The target is an HPt domain-containing protein from Verrucomicrobiales.

Target sequence: MSLLDHAQLDAMAAGQPGLLLPIVHDFASQGRNQLATLEATFADNQIEESRGILHQLKGSAGTMGMAQFADMCRECEEQLAINLHPHRLPELAPLLQESIDHAIAYLEGSE

Starting minibinder: MRRRGRRRRRRRRRRRRRRRRRNQREKRYYQKQLAPSLKEVKDLKEKLKESEDSEDREELEEQKREVVETVRDLWYALLELGQMDDDQ

Backbone model:
């Protein structure tokens, strides 16, 4: 699984990558807030709420071409669904940041 | 009781399939709107490069702002649909 799905990013940008940059920054802010909420709901054993957040992150990150992060969200969501501990949950925040940084660099390079 | 549980699972599956199909249709619709709107932004940027009259430039900038707002709305709609995707 690659970090970025460049074909998806190119399709979203449709020749105007600079215009997509503010949307990536908004996604970054919202994604960090969602991960903070996920950490709290998981620590409080709110499993259904935690699954919902992971499901939302998987979908929106996939739309943004953040393929590796979206797949890790899918993996964690599936583990919660079968009552397994998602040991990679702490890896989500740094992977999101890496995905955002690389997506921004890619879009800036495509301008 | 067993029959009742089976019917509830079938009804849930049908509702999920209908919602997924609707979301996919909406996603394709918004994606189809992106290309012409982004082409319009490109065309307006090219006109601005060639324009020297201050009134013409202001009109073109206003037109560009309106189209960019449409593009932003389309991108946010696509992100929202991604969050609502019921692909489980």

Every structure and binding outcome here comes from computation rather than experiment.

## Candidate 1: L79->V/D85->V

L79->V/D85->V likely makes a far poorer binder than the starting design, which remains the running best. Binder L79, on helix 2, rests against target S60, T63 and M64, while the backbone of loop residue D85 hydrogen-bonds to target H55. The mutant cannot be placed reliably on the target. Valine may be too short to replace leucine, but either mutation could be responsible.

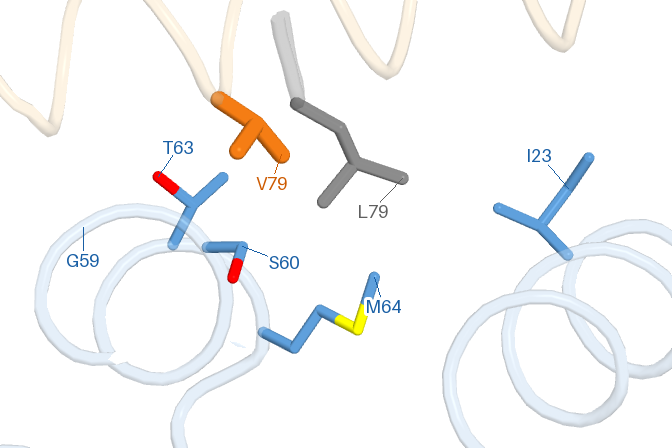
L79->V beside target I23, G59, S60, T63 and M64, with the old side chain gray, the new one orange and target residues blue. Here and below, any dashes link polar atoms that lie close in one sampled model; the description keeps to bonds found in a majority of the models.

## Candidate 2: Q83->L

The binder bearing Q83->L is predicted to stick about as well as the running best, and the mutation is not kept. Near the end of helix 2, leucine lies against target Q56 and S60 just as glutamine does, suggesting that this contact does not need the polar amide.

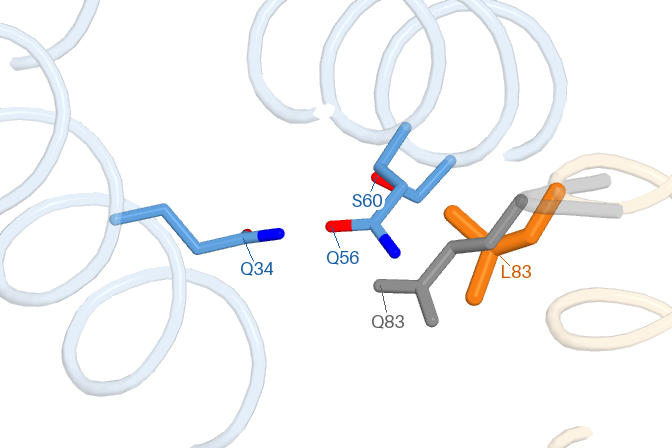
Q83->L with target Q34, Q56 and S60.

## Candidate 3: Y76->P

The change is Y76->P, and the predicted hold on the target is far looser. Binder Y76 leans on target I23 and hydrogen-bonds to target D26, whereas the mutant finds no convincing binding position. Proline removes both ring and hydroxyl and, lacking a backbone NH, probably disrupts helix 2 as well.

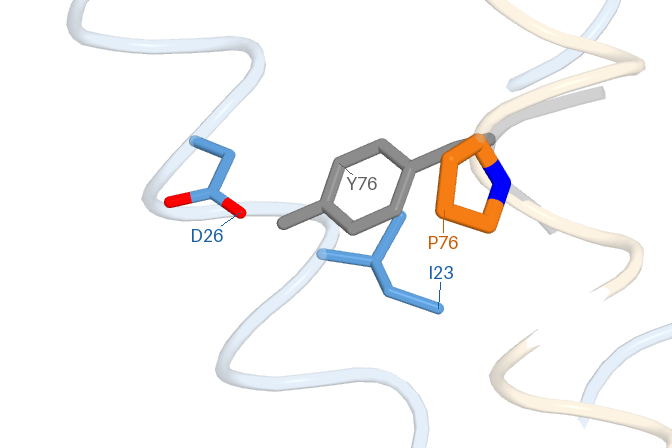
Y76->P with target I23 and D26.

## Candidate 4: V41->P/G82->P

V41->P/G82->P likely gives a far poorer binder than the running best. Binder V41, on helix 1, contacts target L19, and G82, on helix 2, grazes target G59, S60 and T63. With a proline in each helix, no dependable complex emerges. Backbone distortion is a plausible cause, though neither mutation can be singled out.

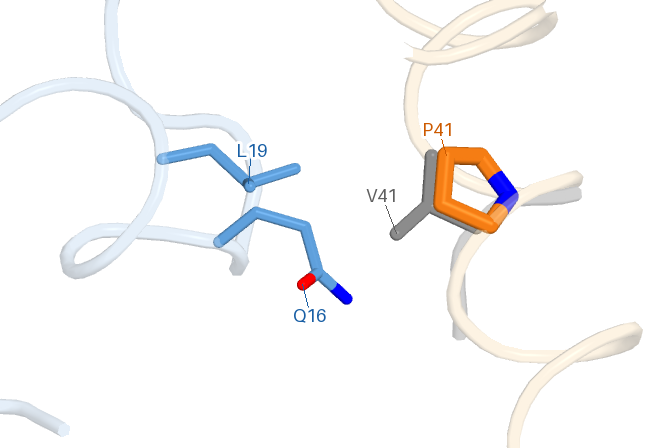
V41->P with target Q16 and L19.

## Candidate 5: D86->P

The binder bearing D86->P is predicted to stick better, and it becomes the running best. Position 86 lies in the loop after helix 2, where aspartate and proline both only brush target H55, so the contacts do not explain the gain. Proline may help by stiffening the loop.

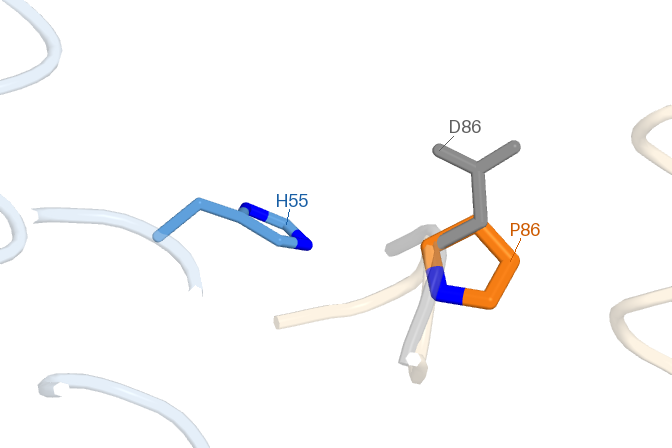
D86->P with target H55.

## Candidate 6: R72->L/L79->R

With R72->L/L79->R, the modelled hold is far looser than the running best's. On binder helix 2, R72 starts out against target I23, and L79 against target S60, T63 and M64. The mutant has no trustworthy placement. Burying a charged arginine in the leucine's spot is probably costly, although the mutation at 72 may contribute.

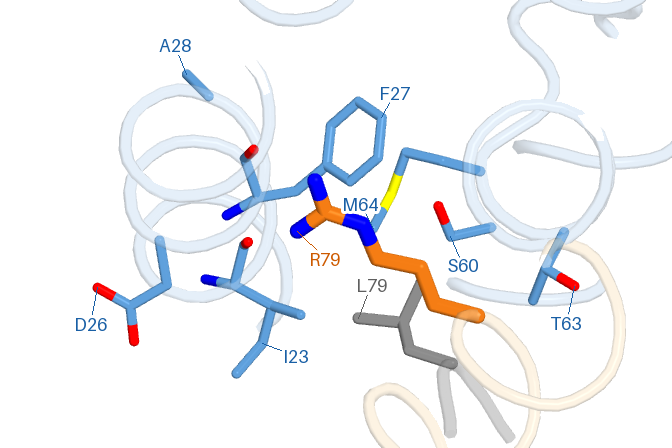
L79->R, with the variant overlaid on the earlier design's pose, near target I23, D26, F27, S60, T63 and M64.

## Candidate 7: V68->S

V68->S likely makes a poorer binder than the running best. On helix 2, the valine sits against target L19, which the smaller, polar serine hardly reaches. Losing this hydrophobic contact probably accounts for the decline.

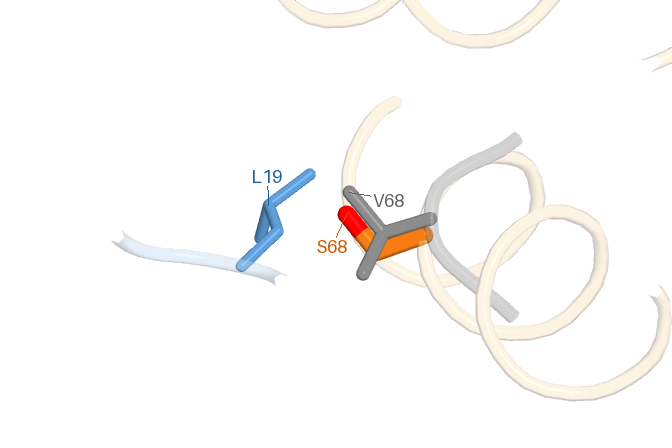
V68->S with target L19.

## Candidate 8: L38->A/Q83->E

The binder bearing L38->A/Q83->E is expected to stick better than the running best, and both mutations carry forward. On helix 1, alanine keeps the leucine's contact with target A14 but gives up target Q16. Glutamate at 83 meets target Q56 and S60, as glutamine does.

Elsewhere, binder V41, W75 and P86 gain contacts with target Q16, A13 and H55, respectively. Binder R72 eases away from target I23, and binder D85 loses its backbone hydrogen bond to target H55. The benefit may come from this resettling, and neither mutation can claim it alone.

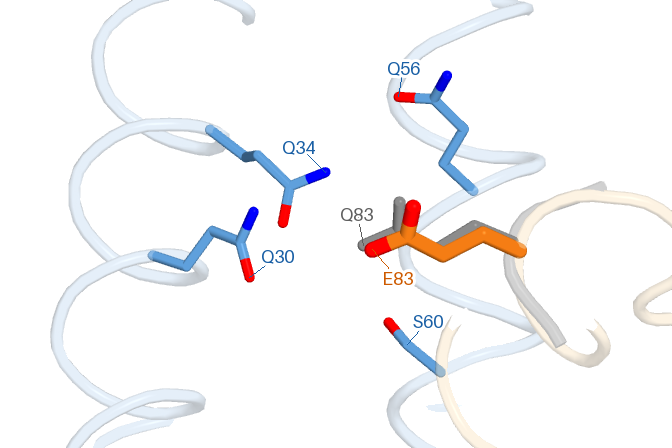
Q83->E with target Q30, Q34, Q56 and S60.

## Candidate 9: P86->R

The change is P86->R, and the predicted hold is looser. In the running best, this loop proline now nestles against target H55, K58 and G59. Arginine finds no lasting partner, and closer contact between binder L78 and target M12 does not compensate. A flexible, positive side chain may be a poor match near target K58.

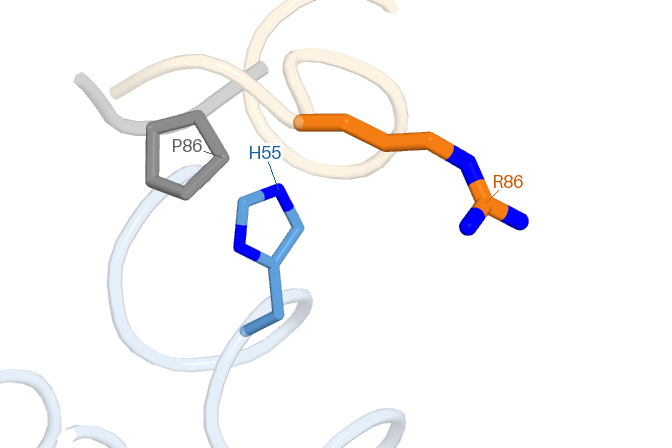
P86->R near target H55, with the old binder overlaid on the new pose.

## Candidate 10: V68->K/L79->Y

V68->K/L79->Y likely yields a far poorer binder than the running best. Lysine brings a charge to the position facing target L19, and tyrosine brings a bulky ring to the one facing target S60, T63 and M64. Either could spoil the fit, but the modelled complex is too uncertain to show how.

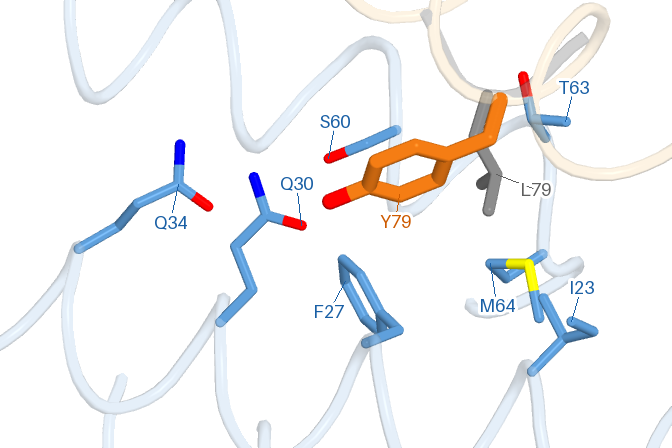
L79->Y with target I23, F27, Q30, Q34, S60, T63 and M64.

## Candidate 11: L79->S

The binder bearing L79->S is predicted to stick far worse than the running best. Replacing just the leucine that meets target S60, T63 and M64 is enough to leave the binder without a credible docking position. Together with the valine, arginine and tyrosine candidates, this suggests a site suited to leucine's shape and hydrophobicity.

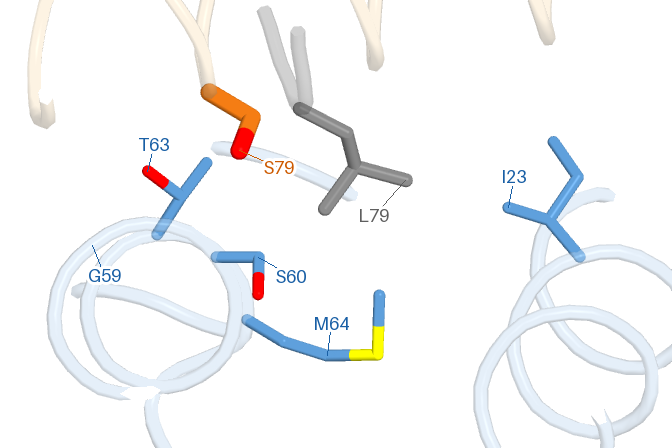
L79->S with target I23, G59, S60, T63 and M64.

## Candidate 12: W75->I/L78->I

With W75->I/L78->I, the computed hold is tighter, and both helix 2 mutations join the running best. Binder W75 spreads across target M12, A13, L19, L20 and I23 and hydrogen-bonds to the M12 backbone. The smaller I75 keeps only L20 and I23, while binder I78 settles against target M12, which L78 only skims.

Binder V71 and L79 pick up target L19 and M12, respectively, and binder K27 gains a hydrogen bond to target T63, though binder L79 and E83 lose target S60. Removing the large ring may let its neighbors close in, but the two mutations are not tested separately.

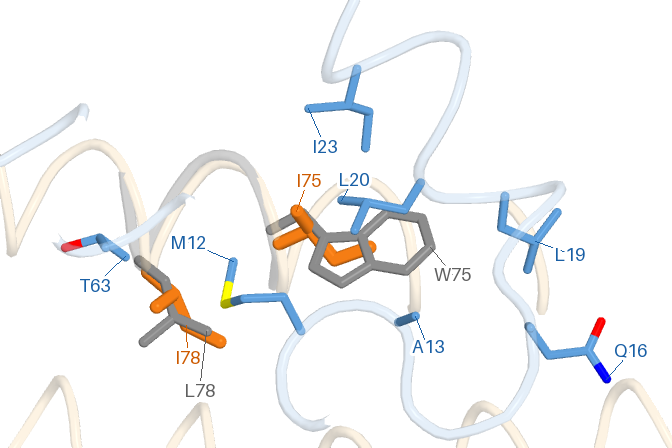
W75->I/L78->I with target M12, A13, Q16, L19, L20, I23 and T63.

## Candidate 13: Q31->N/E83->L

Q31->N/E83->L likely makes a far poorer binder than the running best. On helix 1, the shorter N31 loses a faint contact with target Q8. Binder E83 now hydrogen-bonds to target Q34 and touches target Q56, while leucine touches Q56 and S60 but cannot form that bond.

The hydrogen bond from binder K27 to target T63 and the salt bridge from binder D87 to target K58 also disappear, although binder I75 gains target M12. Since leucine at 83 is tolerated in candidate 2, the drop may reflect the changed surroundings, the mutation at 31, or both.

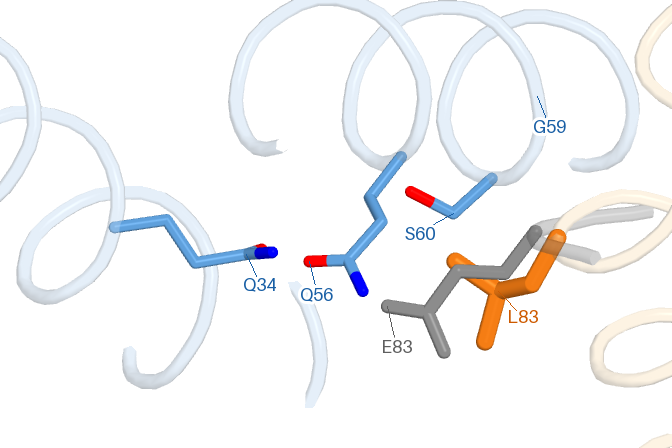
E83->L with target Q34, Q56, G59 and S60.

## Candidate 14: K47->Q

The binder bearing K47->Q is expected to stick about as well as the running best, which keeps its lysine. Neither side chain at this helix 1 position makes lasting contact with the target, which probably explains why removing the charge matters so little.

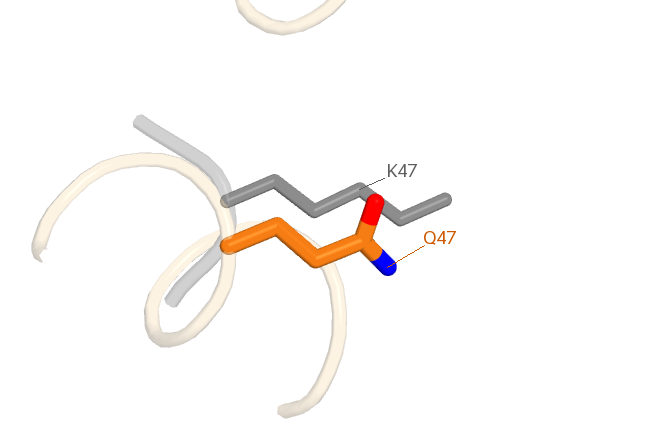
K47->Q, with no target residue near enough to show.

## Candidate 15: Y76->F

The change is Y76->F, and the predicted hold is looser. Phenylalanine keeps the ring against target I23 but lacks the hydroxyl that hydrogen-bonds to target D26. That points to a useful role for the hydroxyl, though the salt bridge between binder D87 and target K58 is lost too.

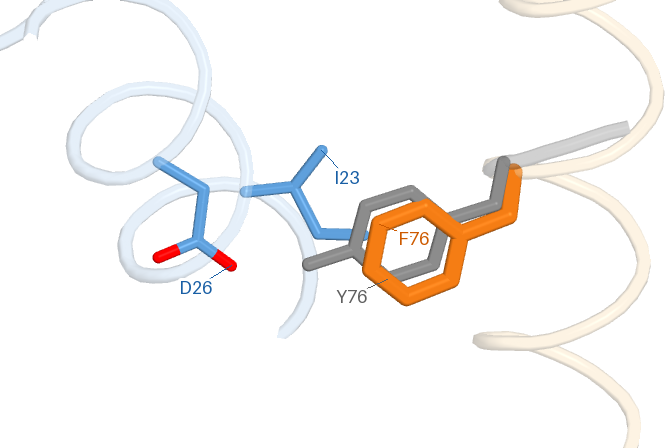
Y76->F with target I23 and D26.

## Candidate 16: E83->K/D87->R

E83->K/D87->R likely leaves the binder on par with the running best, and neither charge reversal is kept. Binder K83 touches target Q56 and S60 without the glutamate's hydrogen bond to target Q34. In the loop, R87 trades the salt bridge with target K58 for one with target E48. It also hydrogen-bonds to the E48 backbone and rests on target H55, but sits near the target's like-charged R51.

Binder I75 replaces L79 against target M12, and L79 regains target S60. Binder D85 recovers its backbone bond to target H55, while binder P86 loses target H55 and K58. The gains and losses appear to cancel.

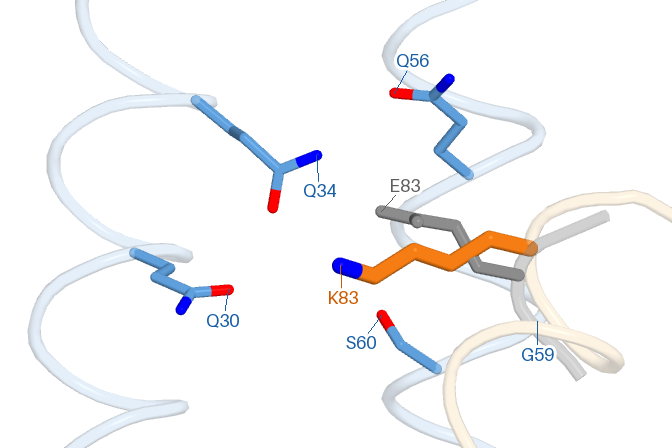
E83->K with target Q30, Q34, Q56, G59 and S60.

## Candidate 17: V41->A/Y76->H

The binder bearing V41->A/Y76->H is predicted to stick worse than the running best. Alanine gives up the valine's contact with target Q16 and only grazes target L19. Histidine stays against target I23 but, like phenylalanine, misses the hydrogen bond to target D26. Binder K45 and D87 also lose their polar links to target Q16 and K58, respectively. Either mutation could contribute.

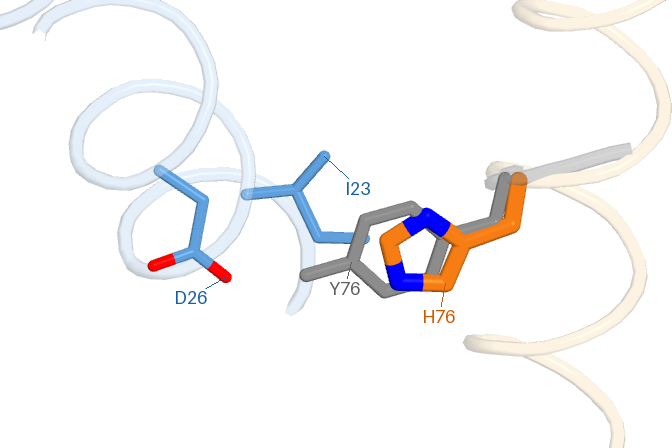
Y76->H with target I23 and D26.

## Candidate 18: R72->Q

With R72->Q, the modelled hold is tighter, giving a new running best. By this stage the helix 2 arginine scarcely reaches target I23. Glutamine sits against it and hydrogen-bonds to the backbone of target L19. A shorter, neutral side chain seems to suit this hydrophobic patch while still offering the backbone a polar partner.

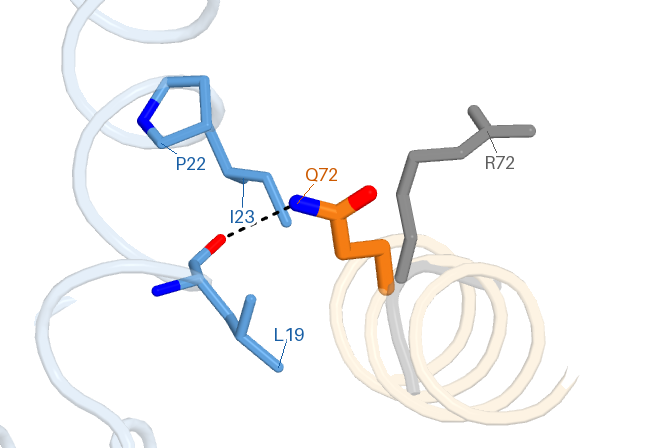
R72->Q with target L19, P22 and I23.

## Candidate 19: M84->K

M84->K likely gives a binder on par with the running best and is not carried forward. At the end of helix 2, methionine has no stable target contact and lysine only brushes target H55, apparently too lightly to matter.

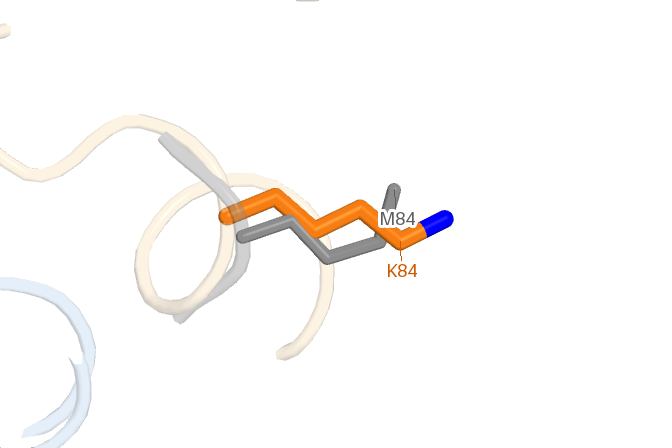
M84->K, with no target residue near enough to show.

## What the predictions favor

The best design overall is candidate 18, carrying L38->A/R72->Q/W75->I/L78->I/Q83->E/D86->P. It is predicted to bind far better than the starting design, and its interface is modelled with confidence.

Final sequence: MRRRGRRRRRRRRRRRRRRRRRNQREKRYYQKQLAPSAKEVKDLKEKLKESEDSEDREELEEQKREVVETVQDLIYAILELGEMDPDQ

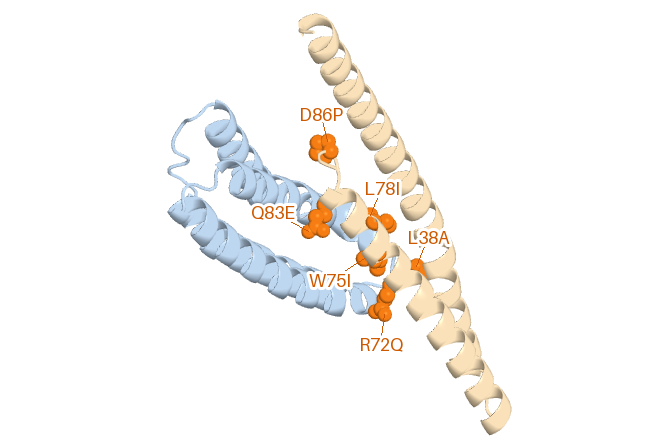
The whole final complex, with the target pale blue, the binder pale orange and side chains that differ from the start as orange spheres.

The predictions favor a hydrophobic face on binder helix 2, with V68 and V71 against target L19, I75 against target L20 and I23, I78 against target M12, and L79 against target T63 and M64. The isoleucines are supported as a pair. Beside this face, they favor side chains that both pack and hydrogen-bond: binder Q72 and Y76 share target I23 while bonding to the target's L19 backbone and D26, respectively.

On helix 1, nonpolar L34, A38 and V41 cover target M12, A14 and Q16, and binder K27 and K45 hydrogen-bond to target T63 and Q16. Binder E83, favored together with A38, bonds to target Q34, and proline is the preferred residue of those tried at loop position 86, beside target H55. The salt bridge to target K58 is absent from the final model, so it appears dispensable.

The predictions argue against prolines within the helices, serine at binder position 68, arginine at 86, losing the hydroxyl at 76 and, especially, trading the leucine at 79 for a small polar side chain.